# Side-chain swaps in a nanobody against a response regulator

The target is a response regulator, possibly a single domain of it.

Target sequence: MDISNNNQKKILLVEDDDNLANVYLARLEVEGFIVRRVPNGEDALASAIEFKPDLVLLDVMMPKVSGFDVLDILRNTPETANLKIIMLTALSQDNDKARANQLGADDYLVKSQVVIADVVDRIKSQLGVND

Starting nanobody, numbered sequentially along the chain: EVQVVESGGGLVQPGGSLRLSCAASGFSIDTDVVWLGWYRQAPGNQHERVAIIFKFDITVYPDSVKGRFTISRDNAKNTGYLQMNSLKSEDTAVYYCATSVRLGGGGPTEYWGQGTQVTVSS

The two are predicted to dock like this:
Amino acid sequence: MDISNNNQKKILLVEDDDNLANVYLARLEVEGFIVRRVPNGEDALASAIEFKPDLVLLDVMMPKVSGFDVLDILRNTPETANLKIIMLTALSQDNDKARANQLGADDYLVKSQVVIADVVDRIKSQLGVND
Amino acid sequence: EVQVVESGGGLVQPGGSLRLSCAASGFSIDTDVVWLGWYRQAPGNQHERVAIIFKFDITVYPDSVKGRFTISRDNAKNTGYLQMNSLKSEDTAVYYCATSVRLGGGGPTEYWGQGTQVTVSS
Repeated sequence: MDISNNNQKKILLVEDDDNLANVYLARLEVEGFIVRRVPNGEDALASAIEFKPDLVLLDVMMPKVSGFDVLDILRNTPETANLKIIMLTALSQDNDKARANQLGADDYLVKSQVVIADVVDRIKSQLGVND
Repeated sequence: EVQVVESGGGLVQPGGSLRLSCAASGFSIDTDVVWLGWYRQAPGNQHERVAIIFKFDITVYPDSVKGRFTISRDNAKNTGYLQMNSLKSEDTAVYYCATSVRLGGGGPTEYWGQGTQVTVSS
């Protein structure tokens, strides 16, 4: 297997909706990414350290530990401070986008405004991976 | 003056236990901390994180110590702890408490203790 040559990129998918997560898992795996899904912010923090992803695709609206909490903590933890983090969320307000930017998100995608191919393109752009 | 000071290191036989303490001063371990962690360094090696506790008491451990080490904090005593059980010779190292502390409106600052020696030997 020669997948180590150019497409060994690892994605951490943080999404509490199982149906949506399965759609993204299937597509990202077809694209050649190694993908781990976690359903909540608590598991996202642990997995970001243990799995050592190249990029985190992060929902904001989660109970207890929100995506904003995860983003803030990861940016202030040495092992994960430079991770690529794309927010993918239903929240579309300008102040939510501004907050994510202030906390250090690399990109912010609103679920109702993108199709899955757009999300894949943004992931590839952040990782410097071309088709 | 923001600082953390470790204590509780020592010599222990394989299979033994130790509890390390990290006394915090100049900040609240409850409200001012992004994370508190324990790191160790054996001669010639880089620091290895052996436990970290985040806001919301979320804890993470590497496989090498998972199930044997437990990080905790006591907010009333302003002190963090590392309980180390089933110690092995490969756990021999200097252990450091480190923390990321946010005071005021700026970004957090990282503080490290001076270290405490743990030696696991017959």

All structures and binding effects described here are predicted by computation rather than measured in a laboratory.

## Candidate 1: leucine in place of Trp35, lysine in place of Ile58

The nanobody's Trp35, in CDR1, hydrogen-bonds to the backbone of target Asn76 and rests against Thr77 and Pro78. Its Ile58, in CDR2, touches target Glu42 and Leu45. With both swaps, computed binding goes down sharply, and the starting design remains the running best.

The variant cannot be placed reliably on the target. Losing the indole or putting a charge beside Leu45 could be responsible, but the effects cannot be separated.

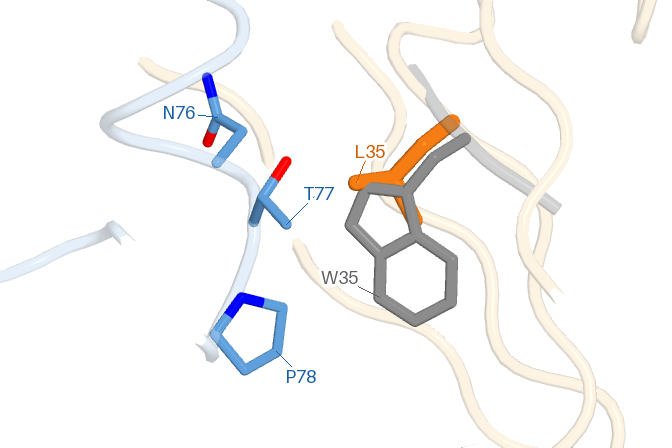
Leucine (orange) in place of Trp35 (gray), with target Asn76, Thr77 and Pro78 in blue. In every panel, a dashed line is a polar contact in that particular model; only those that persist from model to model count as bonds in the text.

## Candidate 2: tyrosine in place of Val60, alanine in place of Pro108

Val60 in CDR2 lies against target Ala46, Ile49 and Glu50, while Pro108 in CDR3 meets target Asn76. Computed binding hardly moves, and neither swap is kept.

Tyr60 touches only Ile49, Ala108 still meets Asn76, and nanobody Lys55 gains a salt bridge to target Asp72. The gains and losses may offset each other.

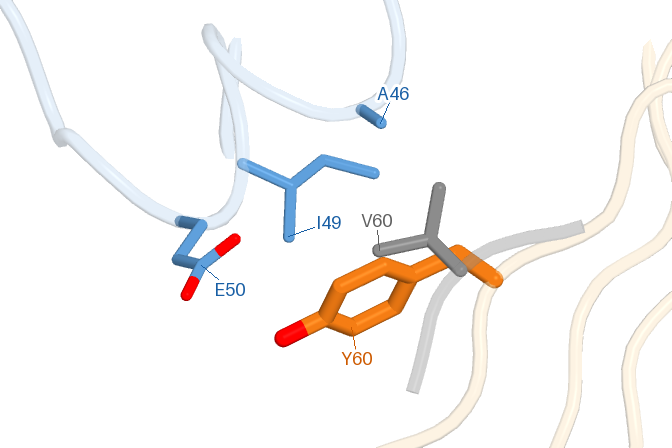
Tyrosine in place of Val60, beside target Ala46, Ile49 and Glu50.

## Candidate 3: alanine in place of Trp35, leucine in place of Glu110

Trp35 spans the target from Asn76 to Pro78, whereas Glu110 in CDR3 only grazes Pro78. The pair leaves computed binding about level with the running best, which stays.

Ala35 just brushes Thr77, but Leu110 settles against Pro78 and nanobody Ser100 now hydrogen-bonds to the Asn76 backbone. These CDR3 residues appear to cover for the missing ring.

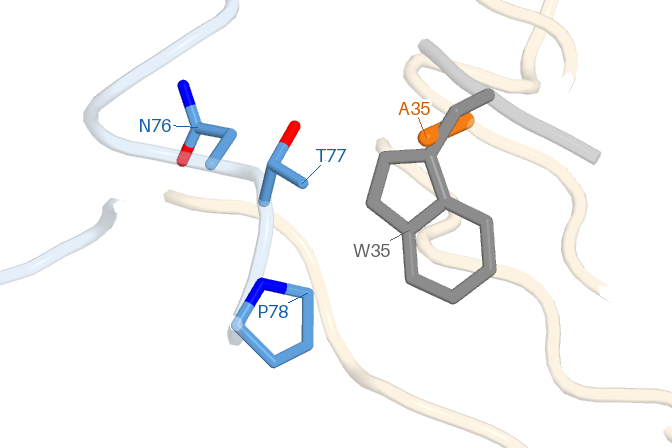
Alanine in place of Trp35, near target Asn76, Thr77 and Pro78.

## Candidate 4: glutamine in place of Trp35, methionine in place of Val60

A polar amide replaces the ring on target Thr77 and Pro78, and a longer, flexible chain replaces the valine on Ala46, Ile49 and Glu50. Computed binding goes far down, so the pair is dropped.

No dependable model of the complex emerges. Both positions have accepted other residues, so the cause may be either of these particular side chains or their combination.

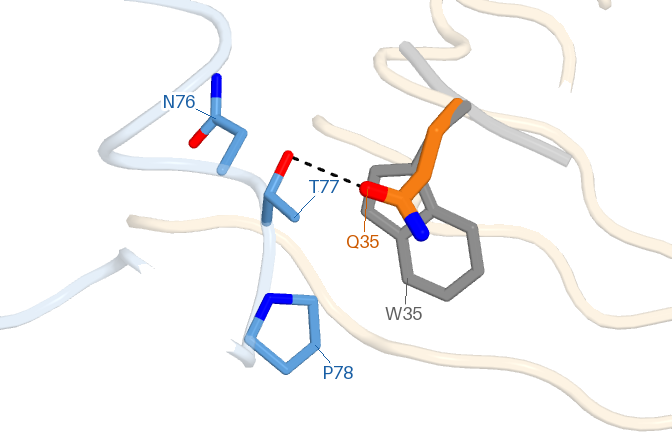
Glutamine in place of Trp35, with target Asn76, Thr77 and Pro78.

## Candidate 5: asparagine in place of Phe54

Phe54 in CDR2 sits on a patch formed by target Ile49, Ile73 and Thr77. This swap alone sends computed binding steeply down, and it is not kept.

The new contacts are too uncertain to describe. Most likely, a small polar amide cannot cover the isoleucines as a hydrophobic ring does.

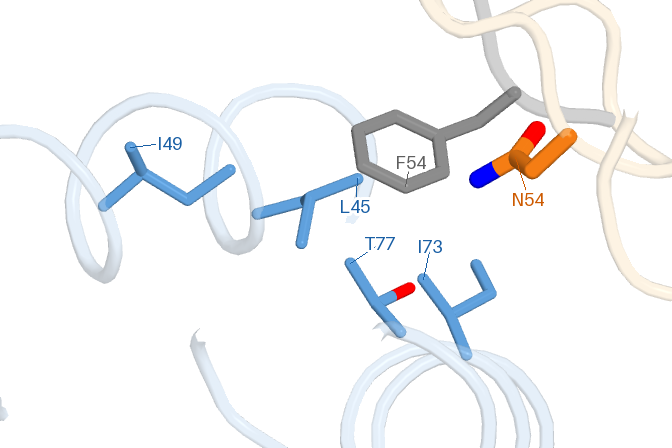
Asparagine in place of Phe54, among target Leu45, Ile49, Ile73 and Thr77.

## Candidate 6: serine in place of Trp35, glutamate in place of Phe54

These swaps remove the indole beside target Asn76, Thr77 and Pro78 and the phenyl ring on Ile49, Ile73 and Thr77. Computed binding goes down a long way, leaving the running best unchanged.

There is no trustworthy bound arrangement to inspect. Given candidate 5, Glu54 is a plausible cause, since burying a charge against hydrocarbon is costly.

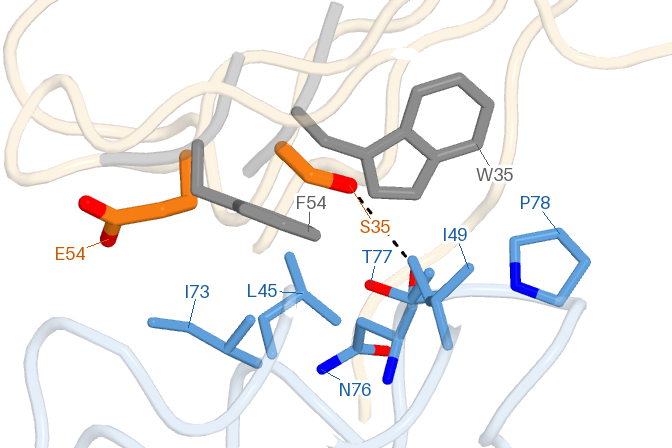
Glutamate in place of Phe54 and serine in place of Trp35, with target Ile49, Ile73, Asn76, Thr77 and Pro78.

## Candidate 7: serine in place of Trp35

Here the only change is to the tryptophan that bonds to target Asn76 and covers Thr77 and Pro78. Computed binding holds roughly steady, and the swap is not carried forward.

Ser35 scarcely reaches Thr77. However, nanobody Ser100 and Arg102 gain hydrogen bonds to Asn76, and nanobody Phe56 reaches target Ile73, which may compensate. That serine is tolerated alone points to Glu54 as the main problem in candidate 6.

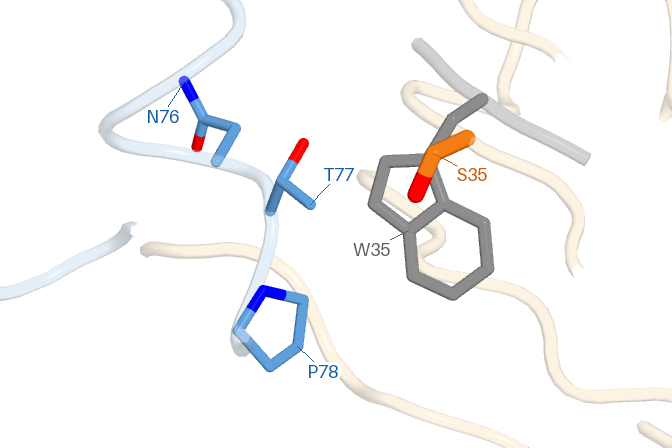
Serine in place of Trp35, facing target Asn76, Thr77 and Pro78.

## Candidate 8: arginine in place of Phe54, threonine in place of Ser100

Phe54 covers target Ile49, Ile73 and Thr77, and Ser100 in CDR3 makes only faint contact with target Asn76. Computed binding goes down heavily, and both swaps are discarded.

The prediction settles on no reliable complex. Arginine's charge probably suits the hydrophobic patch poorly, although threonine may contribute.

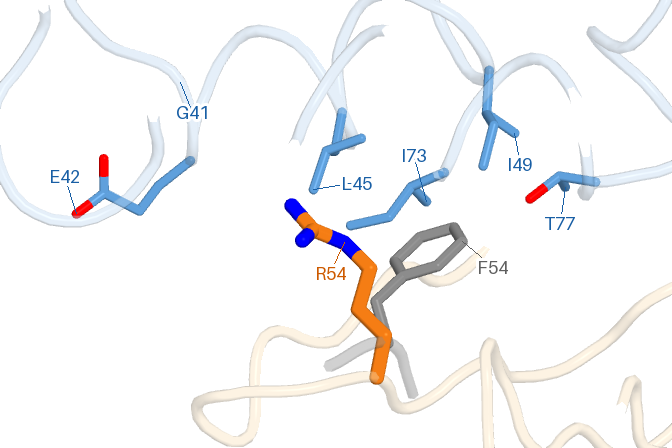
Arginine in place of Phe54, laid onto the earlier design's pose, near target Glu42, Leu45, Ile49, Ile73 and Thr77.

## Candidate 9: tyrosines in place of Val34 and Ile58

Val34 in CDR1 touches target Ile73, and Ile58 in CDR2 leans on target Glu42 and Leu45. With tyrosine at both sites, computed binding goes down markedly, so the running best stands.

How this variant would sit is unclear. One or both rings may be too bulky for spaces that hold branched aliphatic side chains.

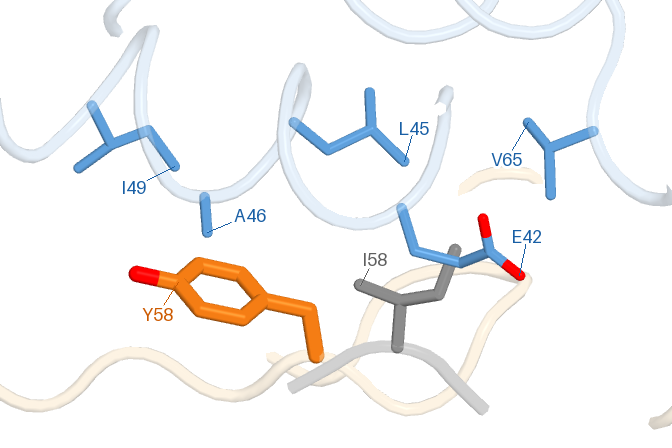
Tyrosine in place of Ile58, with target Glu42, Leu45, Ala46, Ile49 and Val65.

## Candidate 10: arginine in place of Phe54, tyrosine in place of Val60

Both old residues touch target Ile49, with Phe54 extending to Ile73 and Thr77, and Val60 to Ala46 and Glu50. Computed binding goes far down, and the pair is set aside.

No new contacts can be assigned with confidence. Because Tyr60 is tolerated in candidate 2, suspicion falls on Arg54, in line with the other polar or charged replacements there.

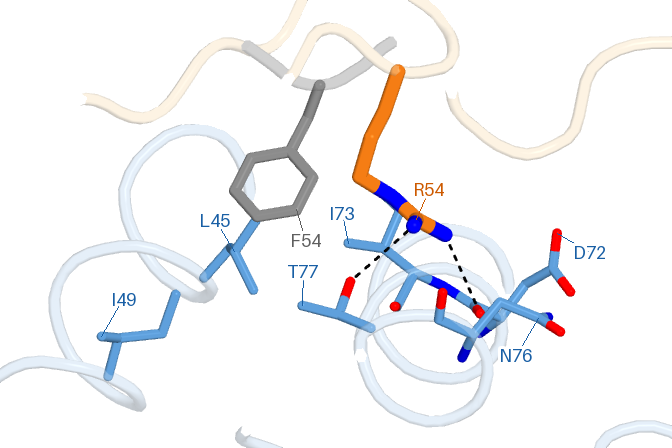
Arginine in place of Phe54, with target Leu45, Ile49, Asp72, Ile73, Asn76 and Thr77.

## Candidate 11: methionine in place of Trp35

A flexible thioether replaces the indole that bonds to target Asn76 and lies over Thr77 and Pro78. Computed binding goes up, and this becomes the running best.

Met35 rests on Thr77, while nanobody Ser100 takes over the bond to the Asn76 backbone. Nanobody Phe56 reaches target Ile73, and framework Arg49 presses against target Glu79. The Ser100 and Phe56 contacts also appear with Ser35, so methionine's advantage may lie in allowing them while keeping nonpolar contact of its own.

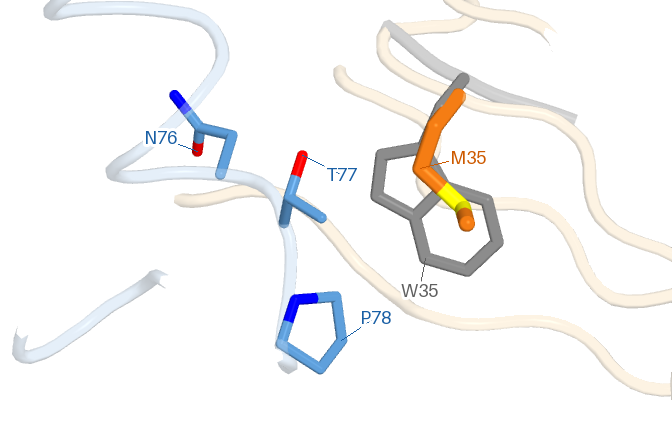
Methionine in place of Trp35, beside target Asn76, Thr77 and Pro78.

## Candidate 12: leucine in place of Val34, glycine in place of Pro108

In the running best, Val34 touches target Ile73 and Asn76, and Pro108 also meets Asn76. The swaps send computed binding up, and both join Met35 in the new running best.

Leu34 lies against Asn76, and the Gly108 backbone hydrogen-bonds to it. Nanobody Ser100 and Tyr39 gain contact with target Asn76 and Glu79 respectively, while Ile58 leaves target Leu45. Removing proline frees a backbone amide and loosens the loop, which may permit the new bond, but neither swap is tested alone.

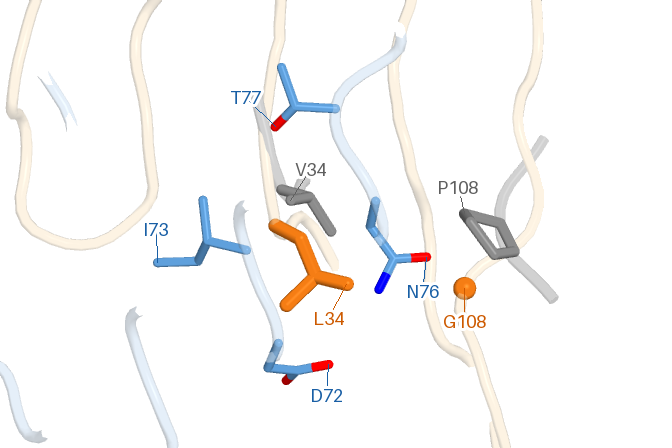
Leucine in place of Val34 and glycine in place of Pro108, with target Asp72, Ile73, Asn76 and Thr77.

## Candidate 13: tryptophans in place of Met35 and Phe56

Met35 now touches target Thr77 and Pro78, and Phe56 in CDR2 contacts target Val65, Asp69 and Ile73. Computed binding goes up, so both tryptophans enter the running best.

Trp56 keeps those partners and adds target Leu45. Trp35 regains its bond to the Asn76 backbone as Ser100 loses its own. Leu34 reaches Ile73, while Tyr39 parts from Glu79 and Phe54 from Leu45. The larger ring at position 56 plausibly covers more hydrophobic surface, though its share of the gain is unknown.

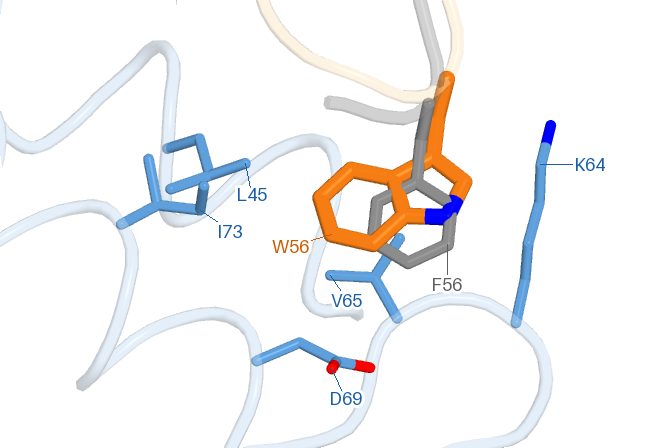
Tryptophan in place of Phe56, among target Leu45, Lys64, Val65, Asp69 and Ile73.

## Candidate 14: tyrosine in place of Trp35, histidine in place of Arg102

Trp35 bonds to the target's Asn76 backbone and covers Thr77 and Pro78, while Arg102 in CDR3 forms a salt bridge with target Asp72. Computed binding goes down sharply, and neither swap is kept.

Tyr35 covers the same stretch without the hydrogen bond, and His102 hardly reaches Asp72. Phe54 regains target Leu45, but framework Lys66 loses its salt bridge to target Glu50. The lost polar links probably matter, and histidine, shorter and mostly neutral, is an unlikely substitute for arginine.

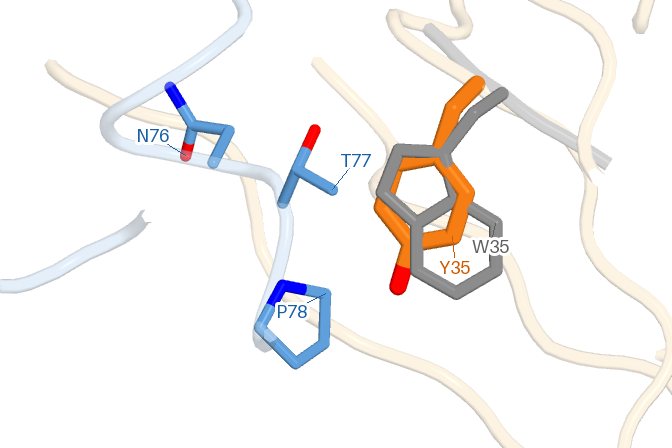
Tyrosine in place of Trp35, against target Asn76, Thr77 and Pro78.

## Candidate 15: isoleucine in place of Trp56, asparagine in place of Gly108

Trp56 spans target Leu45, Val65, Asp69 and Ile73, and the Gly108 backbone bonds to target Asn76. Together the swaps take computed binding far down, and the running best stays.

Ile56 retains only Leu45 and Val65, whereas Asn108 still bonds to Asn76. Leu34 and Phe54 pick up target Asp72 and Leu45 respectively. Reduced coverage at position 56 seems the likelier cause, although losing glycine's flexibility could also count.

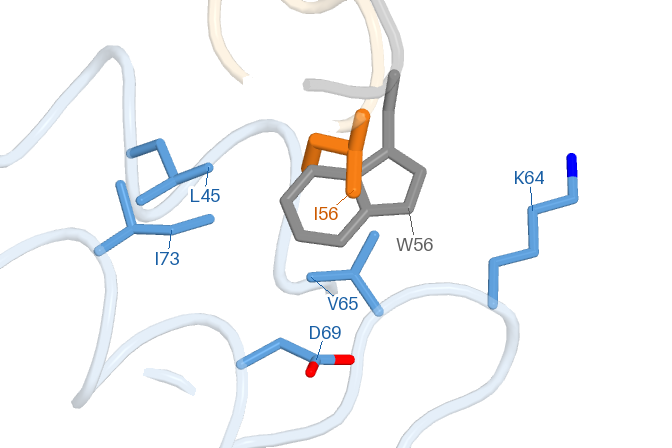
Isoleucine in place of Trp56, with target Leu45, Lys64, Val65, Asp69 and Ile73.

## The resulting design

Candidate 13 is the overall best, with a confidently modelled interface and computed binding far above the start. It carries leucine in place of Val34, tryptophan in place of Phe56 and glycine in place of Pro108, with position 35 back at tryptophan.

Final sequence: EVQVVESGGGLVQPGGSLRLSCAASGFSIDTDVLWLGWYRQAPGNQHERVAIIFKWDITVYPDSVKGRFTISRDNAKNTGYLQMNSLKSEDTAVYYCATSVRLGGGGGTEYWGQGTQVTVSS

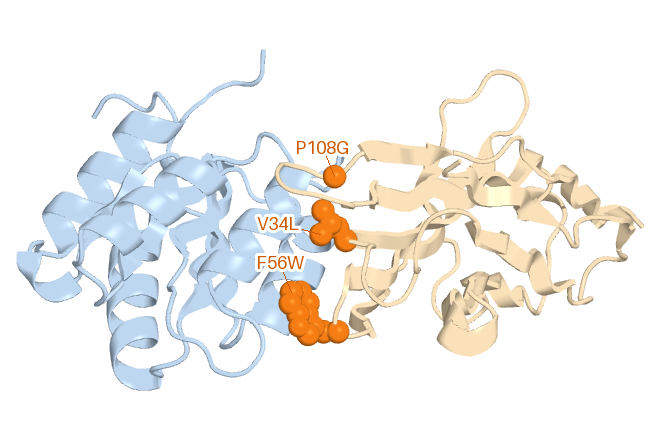
The whole final complex, with the target pale blue, the nanobody pale orange and the side chains that differ from the start as orange spheres.

## What this target wants from a binder

The predictions favor aromatic residues in CDR2: phenylalanine at 54 over target Ile49, Ile73 and Thr77, and tryptophan at 56 across Leu45, Val65, Asp69 and Ile73. The nanobody's aliphatic Leu34, Ile58 and Val60 surround this core.

They also favor hydrogen bonds to target Asn76, supplied here by Trp35 and the Gly108 backbone. Position 35 depends on context, accepting methionine or a small residue in models where Ser100 bonds to the Asn76 backbone instead. Positive charges at nanobody Arg49, Lys66 and Arg102 pair with target Glu79, Glu50 and Asp72 respectively, though none is tested alone.

The clearest thing to avoid is a polar or charged residue at 54. On the weaker evidence of paired swaps, the predictions also discourage shrinking 56, giving up Arg102, putting lysine at 58, or placing tyrosines at both 34 and 58.